# Fitting a minibinder to an Acinetobacter phage tail assembly protein

The site on this Acinetobacter phage tail assembly protein posed a problem of mixed chemistry. Its helices exposed aliphatic and aromatic side chains alongside hydroxyl groups and charges, so a binder had to cover a nonpolar surface while accommodating its polar neighbors.

Target sequence: MKLLNLDPIVKSVEKRVVIVNGVNHEIRSLNVEQFLQIVDESKAIVDRAEKGEFTLAEEVRLTRKVVALAIPTMTEDEINKLDVSQIQAIAEFAKGNDVEGVEEVSSEETQEDPEGK

Starting minibinder, 77 residues: NEIEKLLKEEEELIEKLSKSKSKKKKSIAQAQRFIIRFFIGFMKGMELSGESPEYKELAKKLYIEFLKKLIERLKKQ

Computed backbone of the complex, before any changes:
Amino acid sequence: MKLLNLDPIVKSVEKRVVIVNGVNHEIRSLNVEQFLQIVDESKAIVDRAEKGEFTLAEEVRLTRKVVALAIPTMTEDEINKLDVSQIQAIAEFAKGNDVEGVEEVSSEETQEDPEGK
Amino acid sequence: NEIEKLLKEEEELIEKLSKSKSKKKKSIAQAQRFIIRFFIGFMKGMELSGESPEYKELAKKLYIEFLKKLIERLKKQ
């Protein structure tokens, strides 16, 4: 959801909301500890890649972990029910990208849009 | 500005590895490319967030240290 600022006294940053089963979940910035957790997981991915063991599954796992940290109001069960394309769309949305097919109101099918960046 | 300089250096190293015939070096390039893109998104979201200036500055410092370590690892390849 984009925040419409009706009061010029306080400038607001754009907030993003994901809707899951009719429930609004605000996407939040990671705190320092959570940021460091993602750094550690990324280091582990690099370690495995240096052994020739990098896979698409590792990208999905890191992306799912970020969704769990950035949306603390989603339960683990709710996150586990999302398919790969939904997890990727939420992660791109959380990173500040507007992804095609993401709805701001009701649930709707989301498009996977990884351009290989 | 320092972040942009480090990202450019990292991308150049990644591009060199991606053109290698070694499957291992290509795998490293793919993983590092994924991670660099992943963290660009985080830092963009951080800048747009309502977090305190102190937190934003700490996160930038941590990101810079992380980028330096990634570059060091790429250079060893």

All structures and binding effects described here were predicted by computation, and none was measured in a laboratory.

Binder helix 2 laid F34, I35, F38, F39 and F42 against the target, while helix 3 ran alongside, from Y55 to R73. Each mutant was made from and compared with the template, meaning the best design up to that point. Target residues are labeled as such, and all others belong to the binder.

## The charged edge of helix 3

The story of the Q32A/R73K mutant was that predicted binding became far worse. In the template, R73 had rested against target V46 and formed salt bridges with target D47 and E50, while Q32 only grazed target V46. The mutant could not be placed reliably on the target. Lysine may have been a poor substitute for arginine's broad guanidinium group, but neither replacement was tested alone.

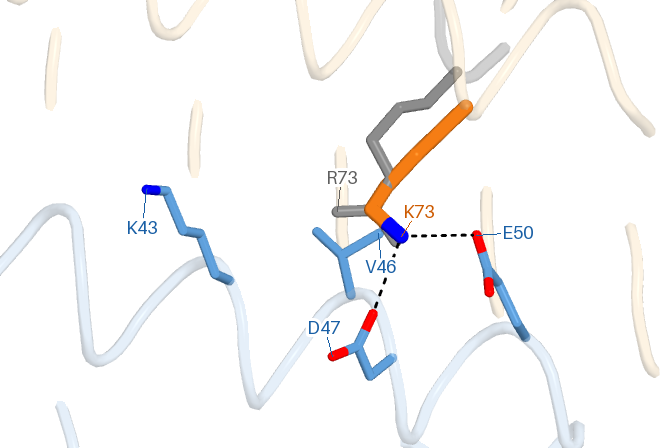
R73K beside target K43, V46, D47 and E50, with the old side chain in gray, the new one in orange and the target residues in blue. In every panel, a dashed line is a polar contact in that particular model; the description keeps to bonds found in a majority of the models.

When K24N/Q30K/R73N was applied, predicted binding went down. N24 retained a hydrogen bond to the backbone of target E50, and K30 still leaned on target F54. N73 hydrogen-bonded to target E50 but gave up the salt bridges and the contact with target V46. New hydrogen bonds from S27 to the target backbone apparently did not compensate.

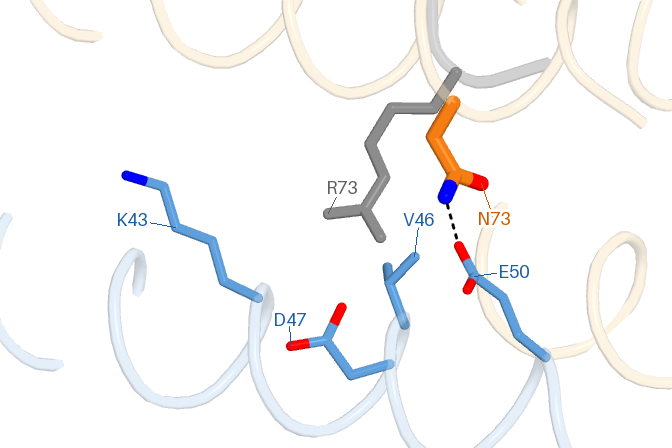
R73N with target K43, V46, D47 and E50.

For K69E, the computed verdict on binding was favorable. K69 had made no lasting contact, whereas E69 lay against target K43 and formed a salt bridge with it. Reversing the charge probably turned an unhelpful neighbor of that lysine into a partner. This mutant became the template.

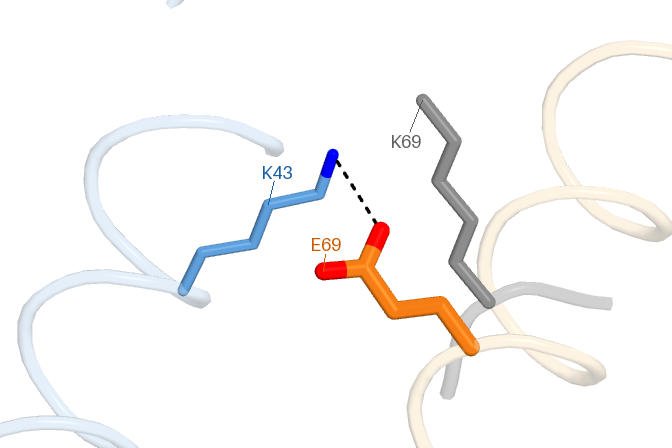
K69E with target K43.

## Helix 2 and the adjoining loop

The binder was altered by M43L/G45K, and its modelled grip loosened. M43 had packed against target F35, which L43 scarcely reached. G45 had shared a backbone hydrogen bond with target K95, while K45 instead put a positive charge near target R16. Y55 also lost its hydrogen bond to target L30. Poorer packing and repulsion could both have contributed.

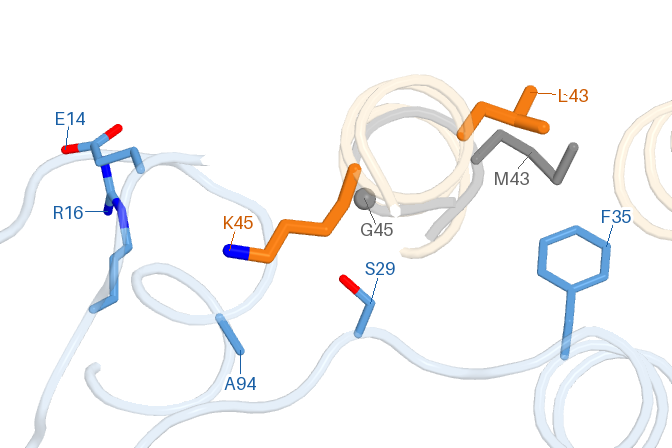
M43L/G45K near target R16, F35 and A94, with the old binder laid onto the new pose.

With I35W/F42D, the upshot was far worse predicted binding, and no dependable bound arrangement emerged. I35 had touched target S42, and F42 had covered target L30 and F35. Tryptophan may have been too bulky, and aspartate would have paid heavily to shed water beside those nonpolar residues.

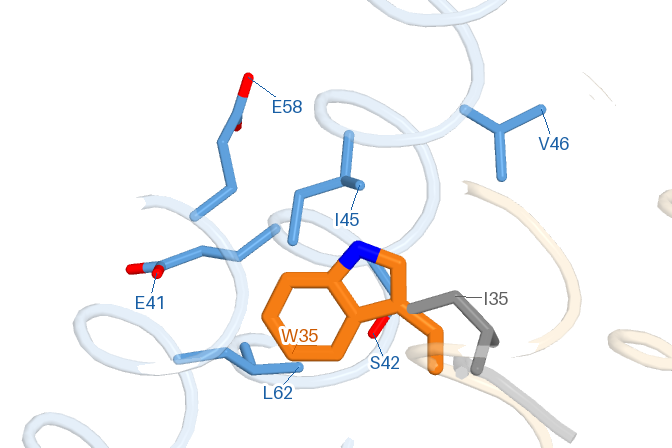
I35W laid onto the earlier design's pose, near target S42, I45, V46 and L62.

When G50P was introduced, expected binding stayed about level. This loop glycine had only brushed target V13, and proline settled against it. F38 and F42 picked up target K95, while E51 left target S29. The added contacts brought no clear benefit, and the template kept its glycine.

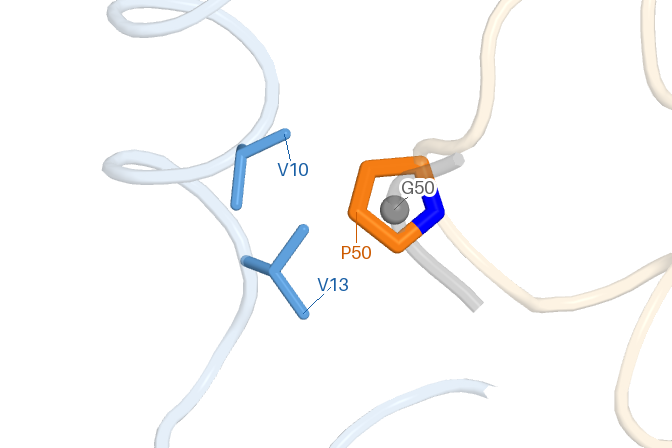
G50P with target V10 and V13.

## The face around target F35, V39 and S42

For F66K, the predicted verdict was strongly unfavorable. On helix 3, F66 had spanned target V39, S42 and K43, but lysine reached only target V39. Nearby, F38, F39 and M43 also lost some packing. The ring probably supplied a broad nonpolar surface that a thin, charged chain could not reproduce.

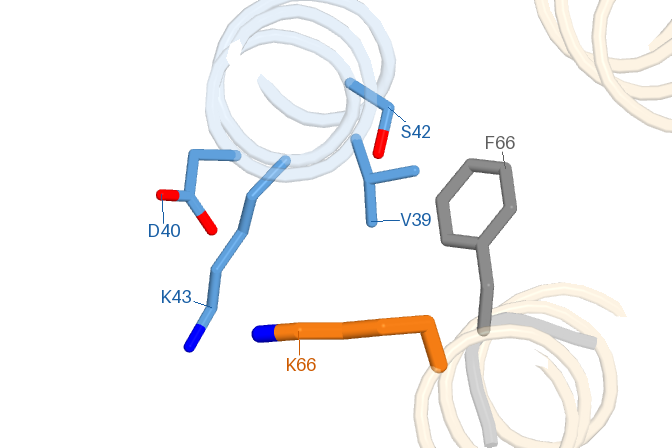
F66K with target V39, D40, S42 and K43.

The replacements I28V/F39Y loosened the binder's computed hold. V28 still touched target A49 and E50. Y39 preserved the ring's contacts with target F35, I38 and V39, and added hydrogen bonds to target S42 and the backbone of target I38 and V39. The contacts did not explain the decline.

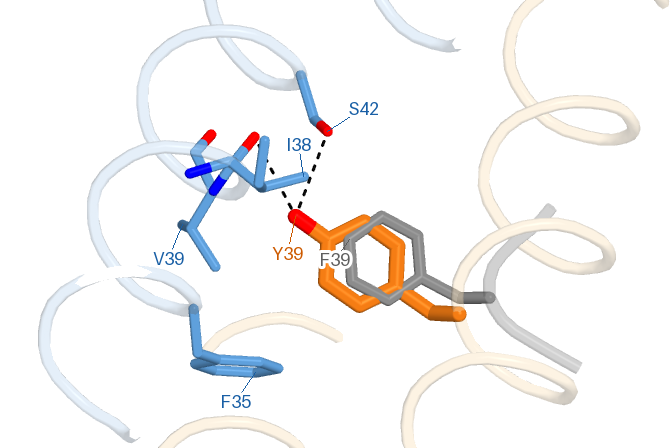
F39Y with target F35, I38, V39 and S42.

As for I35Q, this mutant was predicted to bind worse. Glutamine stayed against target S42, as isoleucine had, and added a hydrogen bond to it, while L62 lost touch with target F35. With target I45 and V46 nearby, the new bond probably failed to repay the cost of taking an amide out of water.

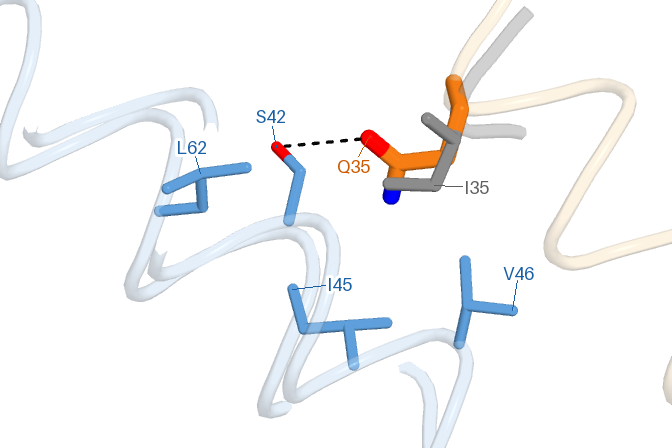
I35Q with target S42, I45, V46 and L62.

Once Y55M/F66V was applied, modelled binding fell. Y55 had hydrogen-bonded to the backbone of target L30 and lain against target N31 and V32, but methionine kept only target V32. Valine at 66, like lysine earlier, held target V39 while losing target S42 and K43. Either missing ring could have accounted for the result.

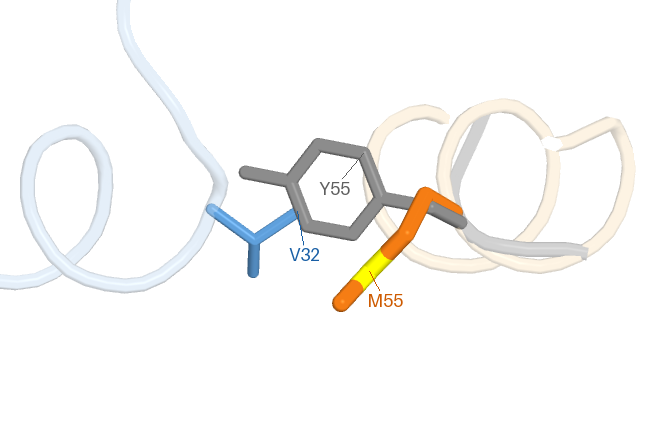
Y55M beside target V32, with the old binder laid onto the new pose.

## From target F35 to the loop beyond target K95

Turning to L48K/A59V, the computed verdict was favorable. L48 had lacked a stable partner, and K48 just reached target G96 and N97. On helix 3, V59 packed against target F35, which alanine had hardly touched, although M43 and L62 lost that ring. F38 and F42 also gained target K95. Valine may have filled spare room, but the replacements were not separated, and both entered the template.

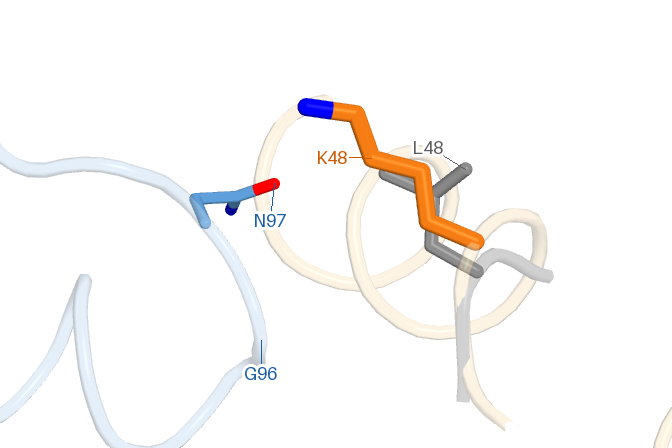
L48K with target G96 and N97.

The binder was changed by K23M/F38K, and its predicted grip weakened. Position 23 made no steady contact in either form. F38 had nestled among target I38, L62, T63, V66 and K95. Lysine kept only target T63, with a hydrogen bond, and brought a like charge close to target K95. That made F38K the likelier cause.

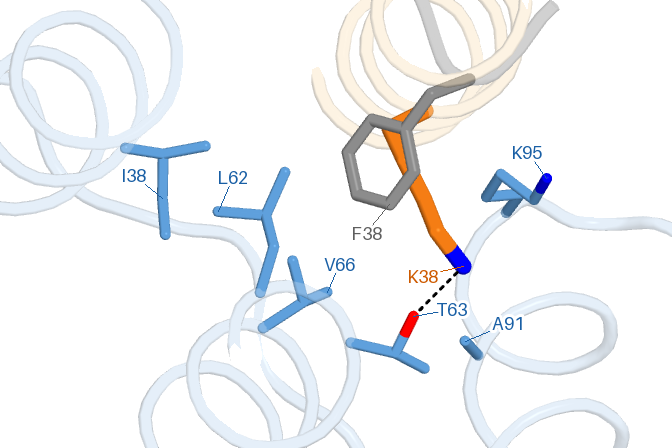
F38K with target I38, L62, T63, V66 and K95.

The result for G41S/L62I was better predicted binding. S41 preserved glycine's backbone hydrogen bond to target N97 and added hydrogen bonds to target E92 and K95. L62 had touched target L36, whereas I62 reached target F35 as well. Either the polar bonds or the reshaped packing might have helped, and both replacements were carried forward.

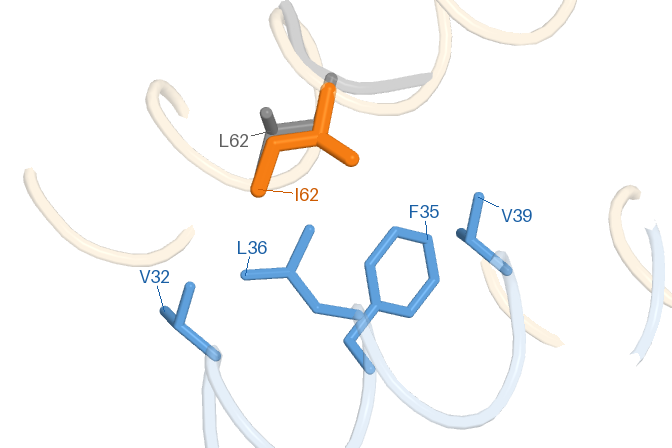
L62I with target V32, F35, L36 and V39.

## Along helix 2, from target F54 to target K95

When A31L/R37A was applied, computed binding dropped. A31 had sat against target F54, and leucine reached target I45 and V46 too. R37A removed a glancing contact with target E59. The binder shifted, separating Q30 from target F54, F34 from target L62 and I35 from target S42. The larger leucine may have acted as a wedge.

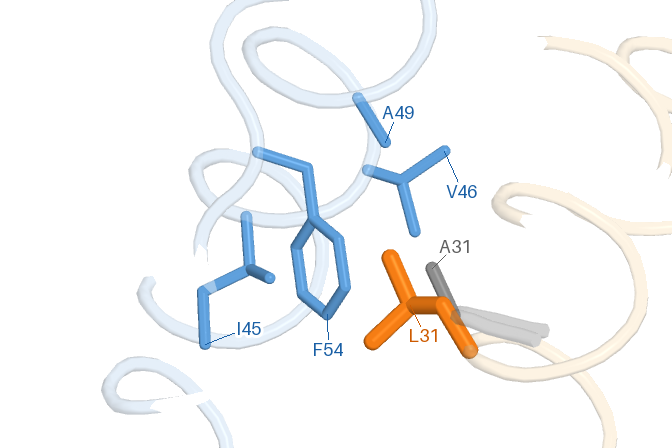
A31L with target I45, V46, A49 and F54.

For I35Y/F38A, the predicted verdict was severely unfavorable. I35 had fitted against target S42 and I45, and F38 against target L62, T63, V66 and K95. The mutant's placement was too uncertain to assign contacts. Crowding at 35 and a cavity at 38 were both plausible.

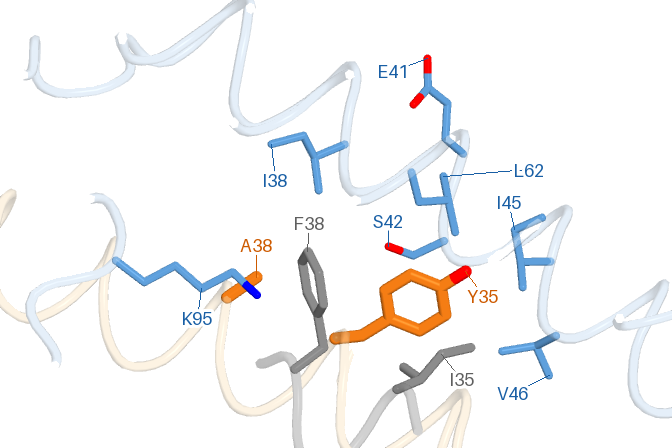
I35Y/F38A with target I38, S42, I45, L62 and K95.

The binder received S27I/I36R/M46L, and its modelled grip tightened. S27 had skimmed target A49 and F54, whereas I27 packed against target A49 and G52. Position 36 remained without a steady partner, and 46 still only grazed target K95. Elsewhere, Q32 gained target V46, F34 gained target F54 and M43 regained target F35, while I28 lost target A49. No single replacement could be credited, and all three joined the template.

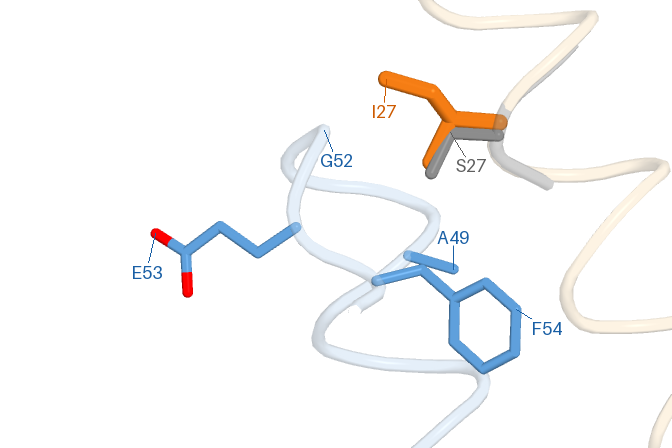
S27I with target A49, G52, E53 and F54.

As for F39Y alone, it was predicted to bind about as well as the template. Tyrosine kept target F35, V39 and S42, lost packing with target I38, and formed the same hydrogen bonds as before. These perhaps just offset the cost of burying a hydroxyl. The result cast suspicion on I28V in the earlier pair, although the template had since changed. F39 stayed.

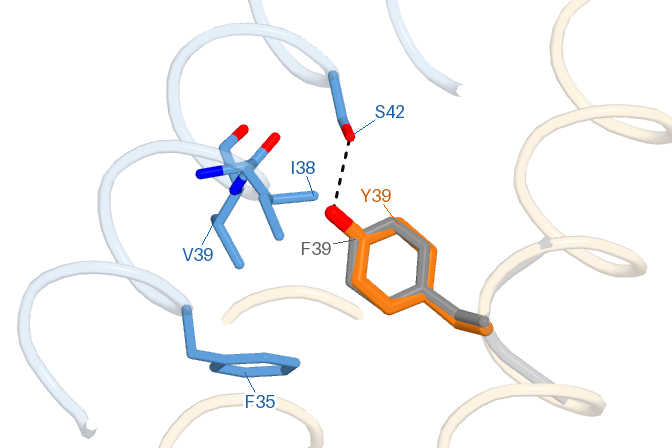
F39Y beside target F35, I38, V39 and S42.

With I27S/S41G/S49G applied, expected binding stayed roughly flat. S27 gave up the packing against target A49 and G52, and G41 lost the hydrogen bonds to target E92 and K95. Loop position 49 had no regular partner either way. Undoing those earlier replacements cost little, suggesting that their companions, L62I and I36R/M46L, might have mattered more. The template was unchanged.

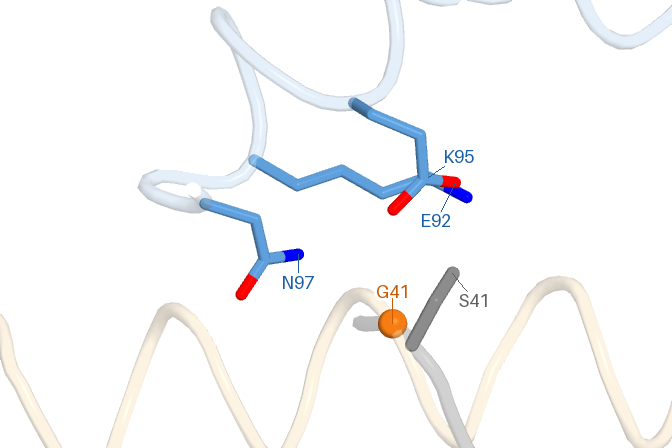
S41G with target E92, K95 and N97.

Looking at Q30F/I35F, the computed verdict was unfavorable. F30 made only slight contact with target F54, where glutamine had packed. The ring at 35 kept target S42 and I45 and added target V46 and L62, but I27 lost target A49 and Q32 lost target V46. Extra bulk may have bought local contacts at its neighbors' expense.

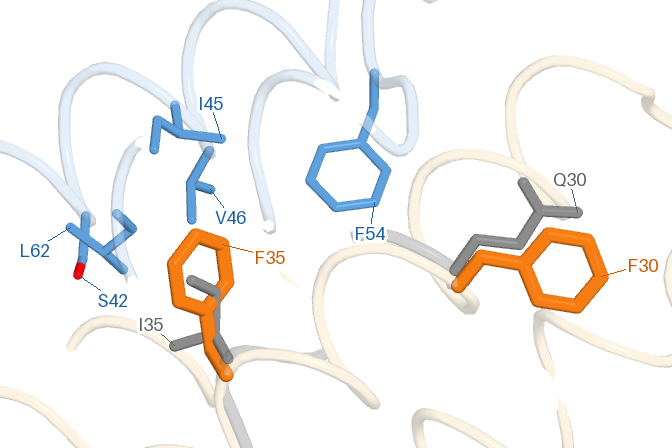
Q30F/I35F with target S42, I45, V46, F54 and L62.

## The whole interface

The best design carried S27I/I36R/G41S/M46L/L48K/A59V/L62I/K69E. It was predicted to bind far better than the start, and its interface was modelled with confidence.

Final sequence: NEIEKLLKEEEELIEKLSKSKSKKKKIIAQAQRFIRRFFISFMKGLEKSGESPEYKELVKKIYIEFLKELIERLKKQ

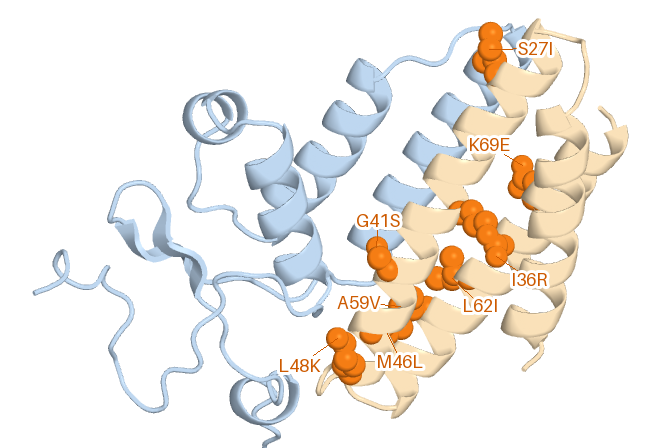
The whole final complex, with the target in pale blue, the binder in pale orange and the side chains that differ from the start as orange spheres.

The predictions favored an aromatic center: F38 against target L62, T63 and V66, F39 and F42 around target F35 and I38, and F66 across target V39, S42 and K43. The evidence was cleanest for F66, and position 39 tolerated tyrosine. Isoleucine was preferred at 35, and the better designs kept a small alanine at 31, tyrosine at 55, and branched V59 and I62 beside target F35.

At the edge, the predictions favored complementary charges, with E69 facing target K43 and R73 facing target D47 and E50. Positions 27, 41, 49 and 50 accepted the alternatives tried. The models argued against charges at 38, 42 or 66, an amide or a large ring at 35, added bulk at 31, and a positive charge near target R16, though most of those warnings came from combined replacements. Extra hydrogen bonds alone were no guarantee of stronger predicted binding on this surface.